Client: The target is the Tat pathway signal sequence domain protein from Rhodobacterales.

Target sequence: MMNVSRMTGFAAALAMSMAGVTTASAQDAAAEFSLELNNAAETSAGDCRLTFVASNGLGQDLGDIAYEVAVFDGSGIVSRILVLELGSLTEGKTKVLQFDLAGQPCSNTSRIIVNAVAACTLADGTVAGDLCLSGLAAGSRGAIQFGI

Starting minibinder sequence: MSKKEIAEKFGEKFVKILKAAIKLDAEGFEKNFEELKKFAKENGLSHAEVSNLARKLMGENVGQYEKEPFDEFIDDLMEDD

In silico complex, binder last:
């Protein structure tokens, strides 16, 4: 009974979960992990749908990569901190992922930063240390800024 | 128990918690939460190990999540009674 608040908090963590993974052929030969905010579009629900294109040029097969991001509203206030799970990504591969900012339209989203690396492991399970941060190239094609 | 078996059983228990949360099943959530807590203690899993396993399962099942409620969940799971 005392754990109703845990369930409510855990359900809040789930509230915006729609896993959308589309993979594409790798085109990037650079020695970096490229993470590009490729598009941001308003959904019919009033959410901002973010499309990221991730390309693994680190020279290592990644078994698990995830970034903690801070999202800023139109007033420049941090509105949320999310963990974005990118999953596994083989060297030389490109992956497209979509994440919705529930309750936050693109018009009220000014900036997203990579606040920390939440996971960085090689395909064999080895923790890769700083590789996913030191090798990260973050950028945006649109009005919402995305960077380190 | 091997690391693979631990991860599989952790995953089975964690997914039950996810399903209970989605259905707003407070009794199922509490039961499976306590079972997972016991499982983690019995297998000597560290906070970091549990957090990593749960994060991967969140990625596999949901893709993204709010950091603060997730961290609170892990802290509660690993709390000593």

Consultant: Every structure here is modelled, and every verdict on binding is predicted from those models rather than measured.

Client: What happens with F14I, E66D and K67N in the binder?

Consultant: The mutant is predicted to be very harmful. Originally, F14 rests on target F10 and E66 on target M16 and L82, while K67 makes a salt bridge to target E68 and a backbone hydrogen bond to target I81. The mutant has no reliable placement. Smaller side chains and the lost positive charge may both matter, but the blame can't be divided.

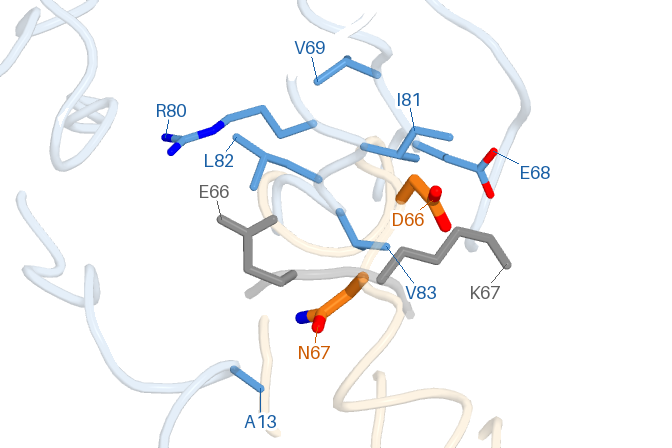
K67N and E66D, overlaid on the earlier pose near target E68, I81 and L82, with old side chains gray, new ones orange and target residues blue. The close-ups each come from a single predicted structure, whose polar contacts are dashed; only those that persist from model to model count as bonds in the text.

Client: And Q64L alone, in the binder's strand?

Consultant: That is a large predicted gain, and it becomes the baseline. Glutamine touches target F99 and hydrogen-bonds to the backbone of target D100. Leucine gives up that bond and nestles against target L82, L84 and F99, a hydrophobic patch that probably suits a nonpolar side chain better. Next door, binder Y65 gains packing and a hydrogen bond with target E85.

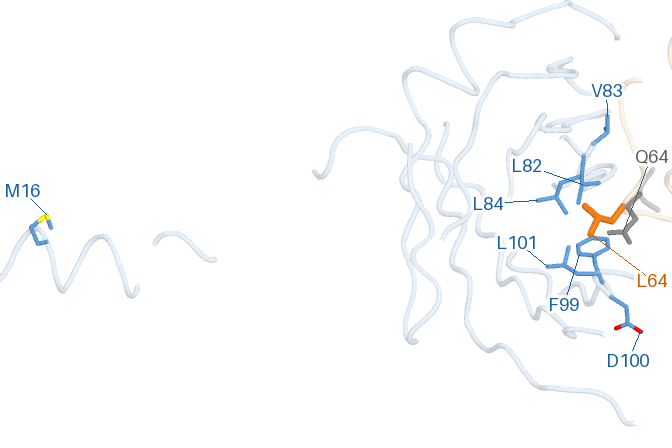
Q64L beside target L82, L84, F99 and D100.

Client: How about G63D, L64A and Y65Q together?

Consultant: The calculation strongly disfavors them. In the baseline, binder G63 and Y65 pair their backbones with target E85 and V83, as neighboring strands do in a sheet, with L64 between them. No convincing complex emerges for the mutant, perhaps because it alters this whole stretch and removes both the leucine and the aromatic ring.

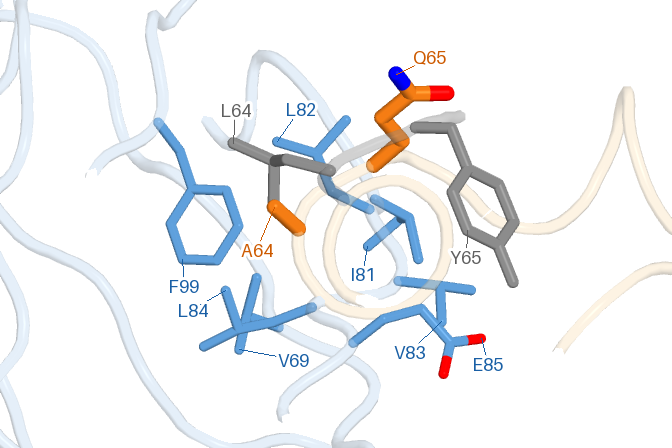
Y65Q and L64A, overlaid on the earlier pose near target V83, L84, E85 and F99.

Client: What do R55K, V62F and G63K do?

Consultant: They are computed to be unfavorable. R55, on binder helix 3, forms salt bridges with target D64 and E85; the shorter lysine makes neither, despite its similar charge. F62 only grazes the target, as the valine does. K63 keeps the backbone bond to target E85 and reaches target Q98 and F99, but the binder shifts and its Y65 loses hold of E85. The new contacts apparently don't compensate.

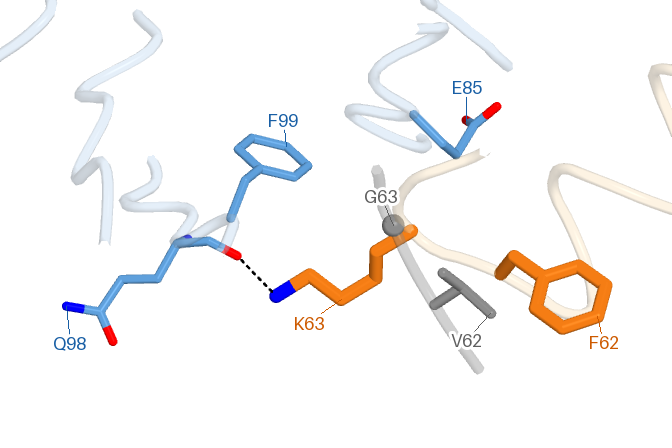
G63K and V62F with target E85, Q98 and F99.

Client: What about R55L, L64A and Y65H?

Consultant: This mutant is a predicted loss. Leucine at 55 cannot form the arginine's salt bridges. A64 still touches target L84 and F99 and adds a backbone bond to target S17, but no longer reaches target L82. H65 stays paired with target V83 while losing target E85. Any of these losses could contribute.

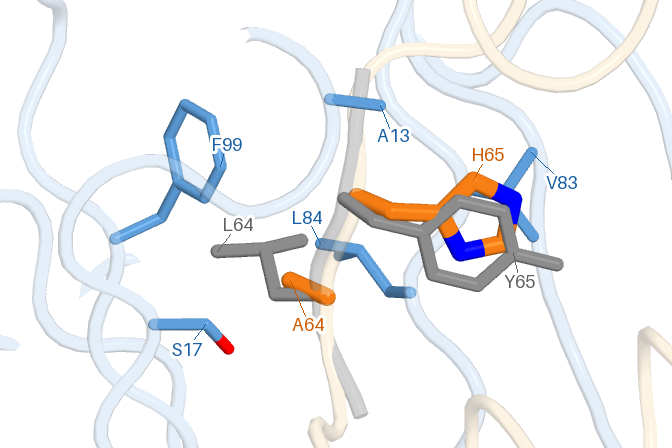
L64A and Y65H near target V83, L84 and F99, with the old binder overlaid on the new pose.

Client: And R55H, K56L and K67M?

Consultant: They are predicted to be severely damaging. In the baseline, R55 pairs with the target's acids, K56 just brushes target D64, and K67 lies against target E68, I81 and V83. The mutant can't be placed with confidence. Stripping positive charge from positions that face acidic residues is a plausible cause.

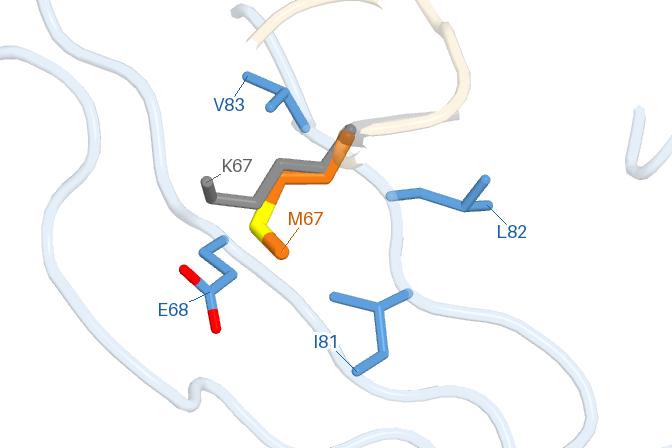
K67M with target E68, I81, L82 and V83.

Client: How does G63I fare by itself?

Consultant: It is a large predicted loss. G63 sits in the loop before the binder's strand, its backbone bonded to target E85, and with isoleucine no dependable arrangement appears. Glycine takes little room and allows unusual backbone angles, so a branched side chain may crowd or strain this approach to the target.

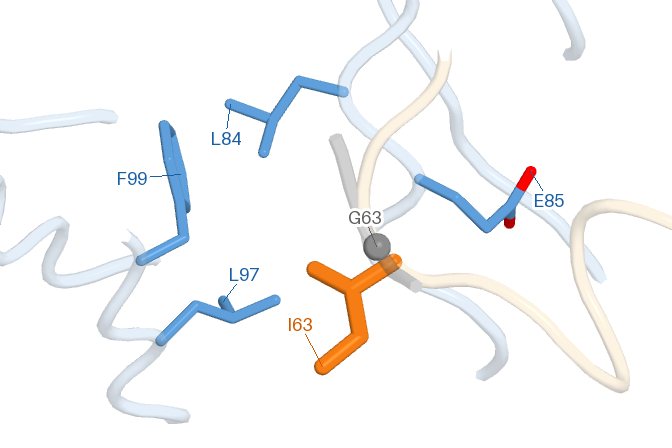
G63I near target L84, E85, L97 and F99.

Client: What comes of R55Y, Y65F and E66K?

Consultant: The set is computed to be highly unfavorable. It removes the arginine that pairs with target D64 and E85, takes the hydroxyl off Y65, and reverses the charge of E66, which in the baseline forms a salt bridge with target R80. Repulsion there is conceivable, but the mutant's position is too uncertain to show new contacts.

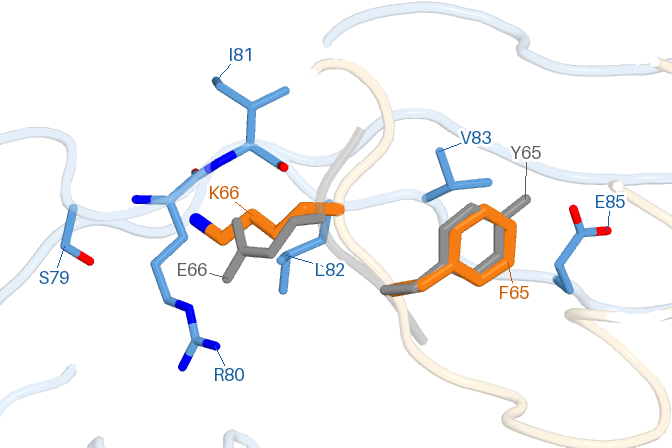
E66K and Y65F, overlaid on the earlier pose near target R80, L82, V83 and E85.

Client: What about V15L, H47K and G59R?

Consultant: This mutant is predicted to be helpful, and all three mutations join the baseline. Positions 15 and 47 have no consistent contact with the target before or after. G59, on helix 3, scarcely reaches target E85, whereas arginine forms a salt bridge with target D64 and lies against target E85 and G87. Another positive charge one turn from binder R55 is the likeliest explanation, though G59R isn't tested alone.

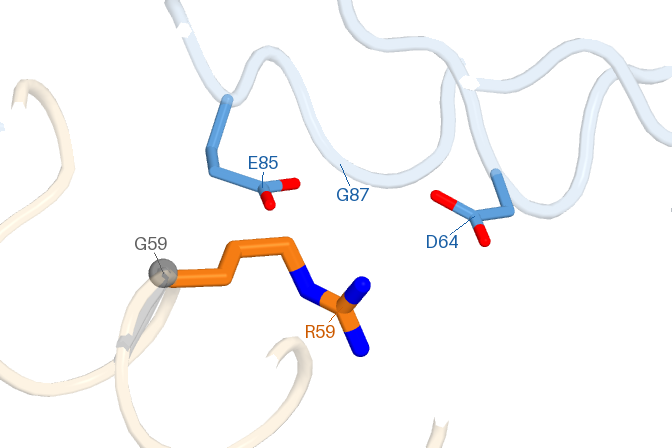
G59R with target D64, E85 and G87, with the old binder overlaid on the new pose.

Client: And Y65E?

Consultant: The calculation disfavors it heavily. The tyrosine lies over target V83 and E85 and hydrogen-bonds to the latter, while the mutant finds no trustworthy fit. Glutamate lacks the ring and would probably put a negative charge beside that target acid.

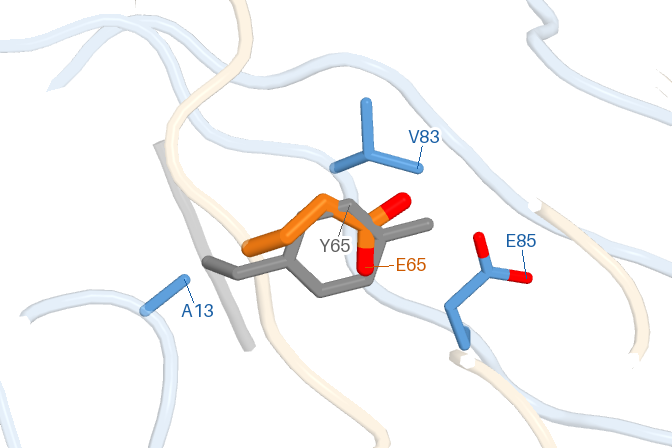
Y65E beside target A13, V83 and E85.

Client: How do I22R, M58Q and R59D turn out?

Consultant: They amount to a large predicted loss. Positions 22 and 58 go from no regular contact to skimming target L14. D59 still touches target E85, but now sets like charges together, and the bridge to target D64 is gone. That reversal seems the main suspect. Binder F29, E30 and F33 pick up contacts with target M1 or M2 without rescuing the mutant.

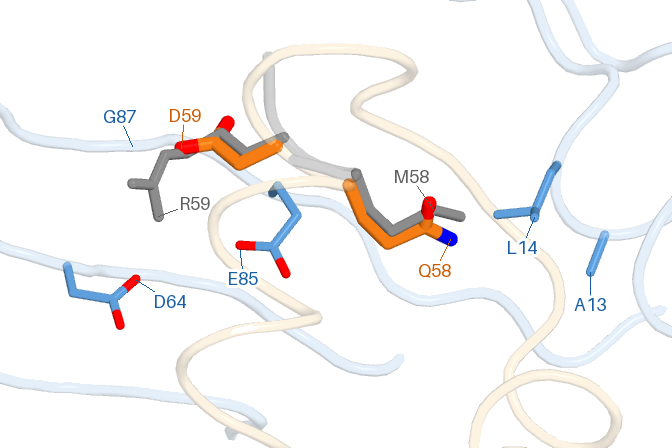
R59D and M58Q with target L14, D64, E85 and G87.

Client: What of E34L, D71E and D76E?

Consultant: They are predicted to be tolerated, with no real change, so the baseline stays. Positions 34 and 71 remain out of steady contact. On helix 4, the longer E76 makes a salt bridge to target R6 that D76 lacks in this baseline, yet the mutant shows no net benefit.

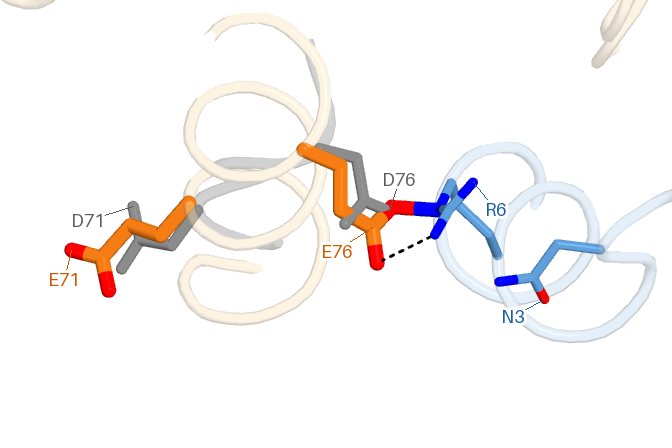
D76E and D71E, with target N3 and R6.

Client: And K37F, on binder helix 2?

Consultant: It is predicted to be harmless but no improvement, and isn't kept. Neither lysine nor phenylalanine holds a contact with the target, which probably explains why such different chemistry matters so little.

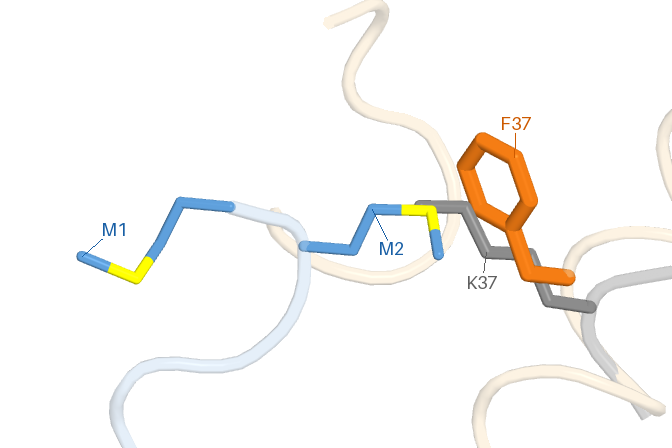
K37F with target M1 and M2.

Client: What does I22L do on helix 1?

Consultant: The calculation is indifferent to it, and the baseline stands. Unlike isoleucine, leucine settles against target L14 and M16. Binder V62 also gains contact with target L14, and binder D76 with target R6. The contacts don't explain why this extra packing brings nothing.

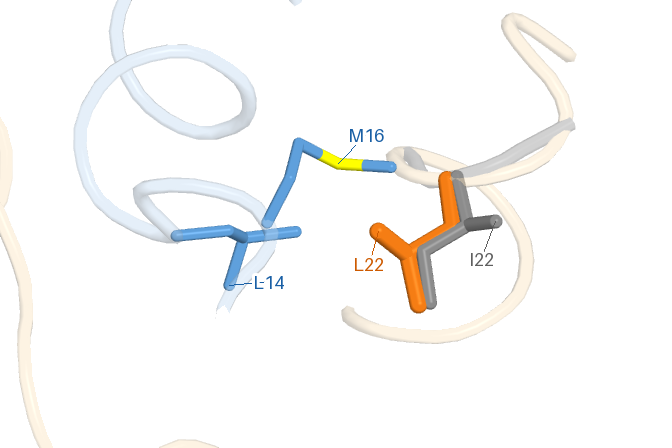
I22L beside target L14 and M16.

Client: How about D71E alone?

Consultant: It is computed to be neutral and isn't carried forward. The side chain lengthens and keeps its charge, and neither version engages the target.

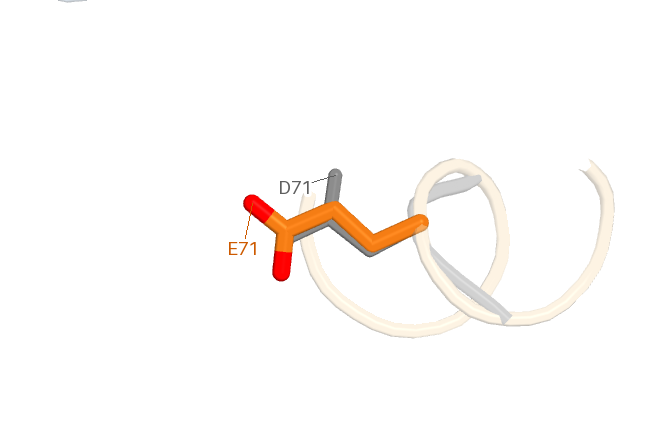
D71E, with no target residue near enough to draw.

Client: And G63D alone?

Consultant: That is predicted to be very damaging. The baseline has the backbone bond from G63 to target E85, whereas the mutant has no credible docking. Aspartate might repel E85, but uncharged isoleucine is also disfavored, as is the mutant containing lysine here. A need for glycine's size or flexibility fits these cases better than charge alone.

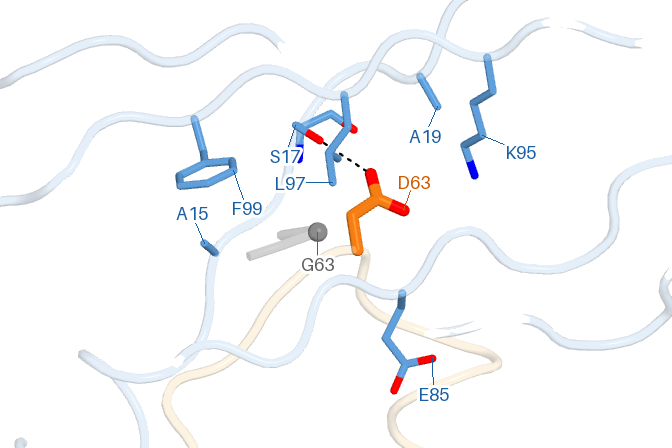
G63D near target E85, K95, L97 and F99.

Client: What about Y65F by itself?

Consultant: It is computed to be strongly unfavorable. Phenylalanine keeps the backbone pairing with target V83 and the packing against target V83 and E85, but loses the hydrogen bond to E85. Since only the hydroxyl is removed, that bond appears to be an important part of what tyrosine provides.

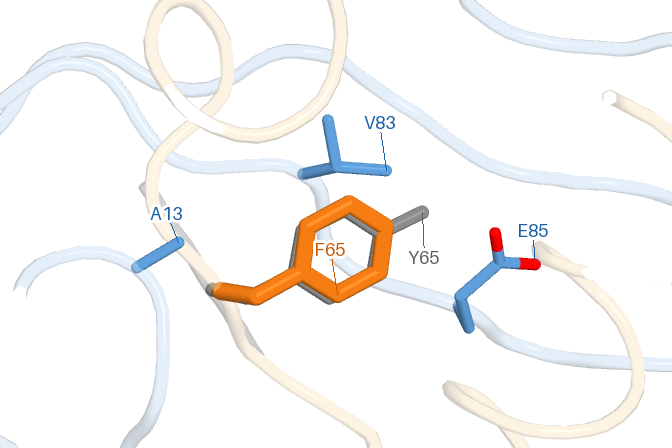
Y65F with target A13, V83 and E85.

Client: How do F29L, Y65N and E66Q fare?

Consultant: The predicted loss is large. F29 has no stable target contact in the baseline, but Y65N removes the ring lying on target V83 and E85, and E66Q removes the charge paired with target R80. With no reliable model of the complex, suspicion falls on the two strand mutations, especially given the other results at 65.

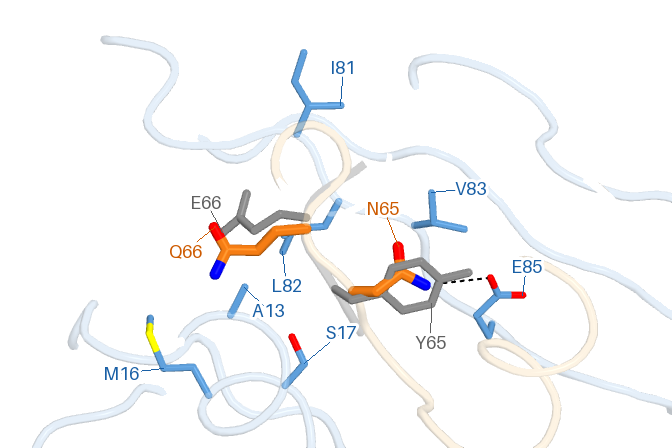
Y65N and E66Q near target L82, V83 and E85.

Client: And F29R?

Consultant: It is predicted to be tolerated, leaving things about level, and isn't adopted. F29 touches target R6, M7 and F10 in the starting design, but neither the baseline's phenylalanine nor the new arginine maintains a contact. This helix 2 position seems to lie outside the working interface.

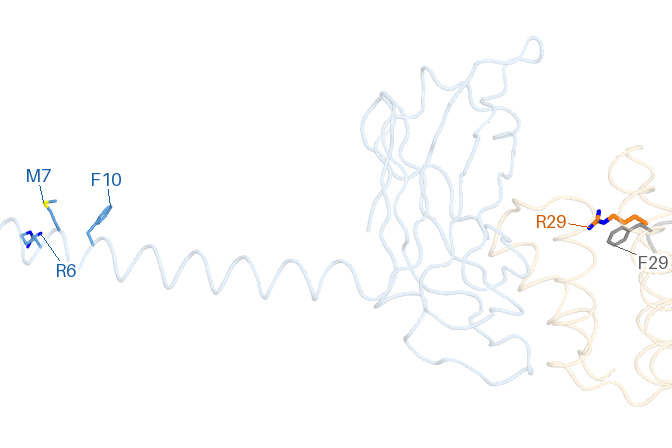
F29R with target R6, M7 and F10.

Client: Which design comes out best overall?

Consultant: The one carrying Q64L together with V15L, H47K and G59R. It is a large predicted gain over the start, and its interface is modelled with confidence.

Final sequence: MSKKEIAEKFGEKFLKILKAAIKLDAEGFEKNFEELKKFAKENGLSKAEVSNLARKLMRENVGLYEKEPFDEFIDDLMEDD

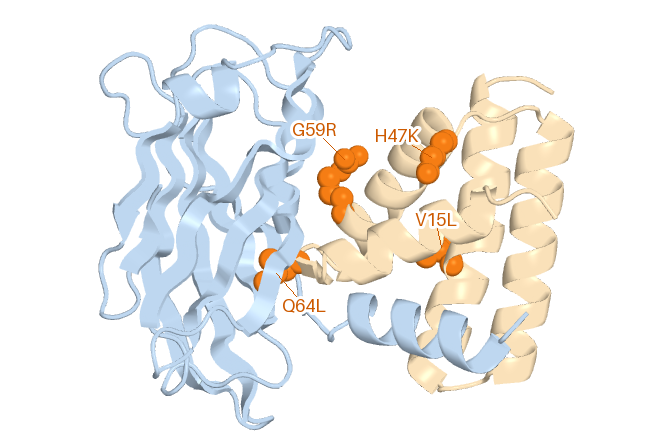
The whole final complex, with the target pale blue, the binder pale orange and side chains that differ from the start as orange spheres.

Client: So what does this target want from a binder?

Consultant: The predictions favor a short segment that pairs its backbone with target I81, V83 and E85, through binder K67, Y65 and G63. Along it, they favor glycine at 63, leucine at 64 against target L82, L84 and F99, and tyrosine at 65, with its hydroxyl available to target E85. Single mutations support each of those three choices.

They also favor arginines at binder 55 and 59 facing target D64 and E85, glutamate at 66 facing target R80, and lysine at 67 beside target E68, although that evidence comes from combined mutations.

The changes to avoid are adding a side chain at 63, making 64 polar or probably smaller, replacing the tyrosine even with phenylalanine, and removing or reversing those complementary charges. Binder positions 22, 29, 34, 37, 71 and 76 each tolerate some change, and extra contacts with the target's N-terminal stretch bring no predicted gain in binding.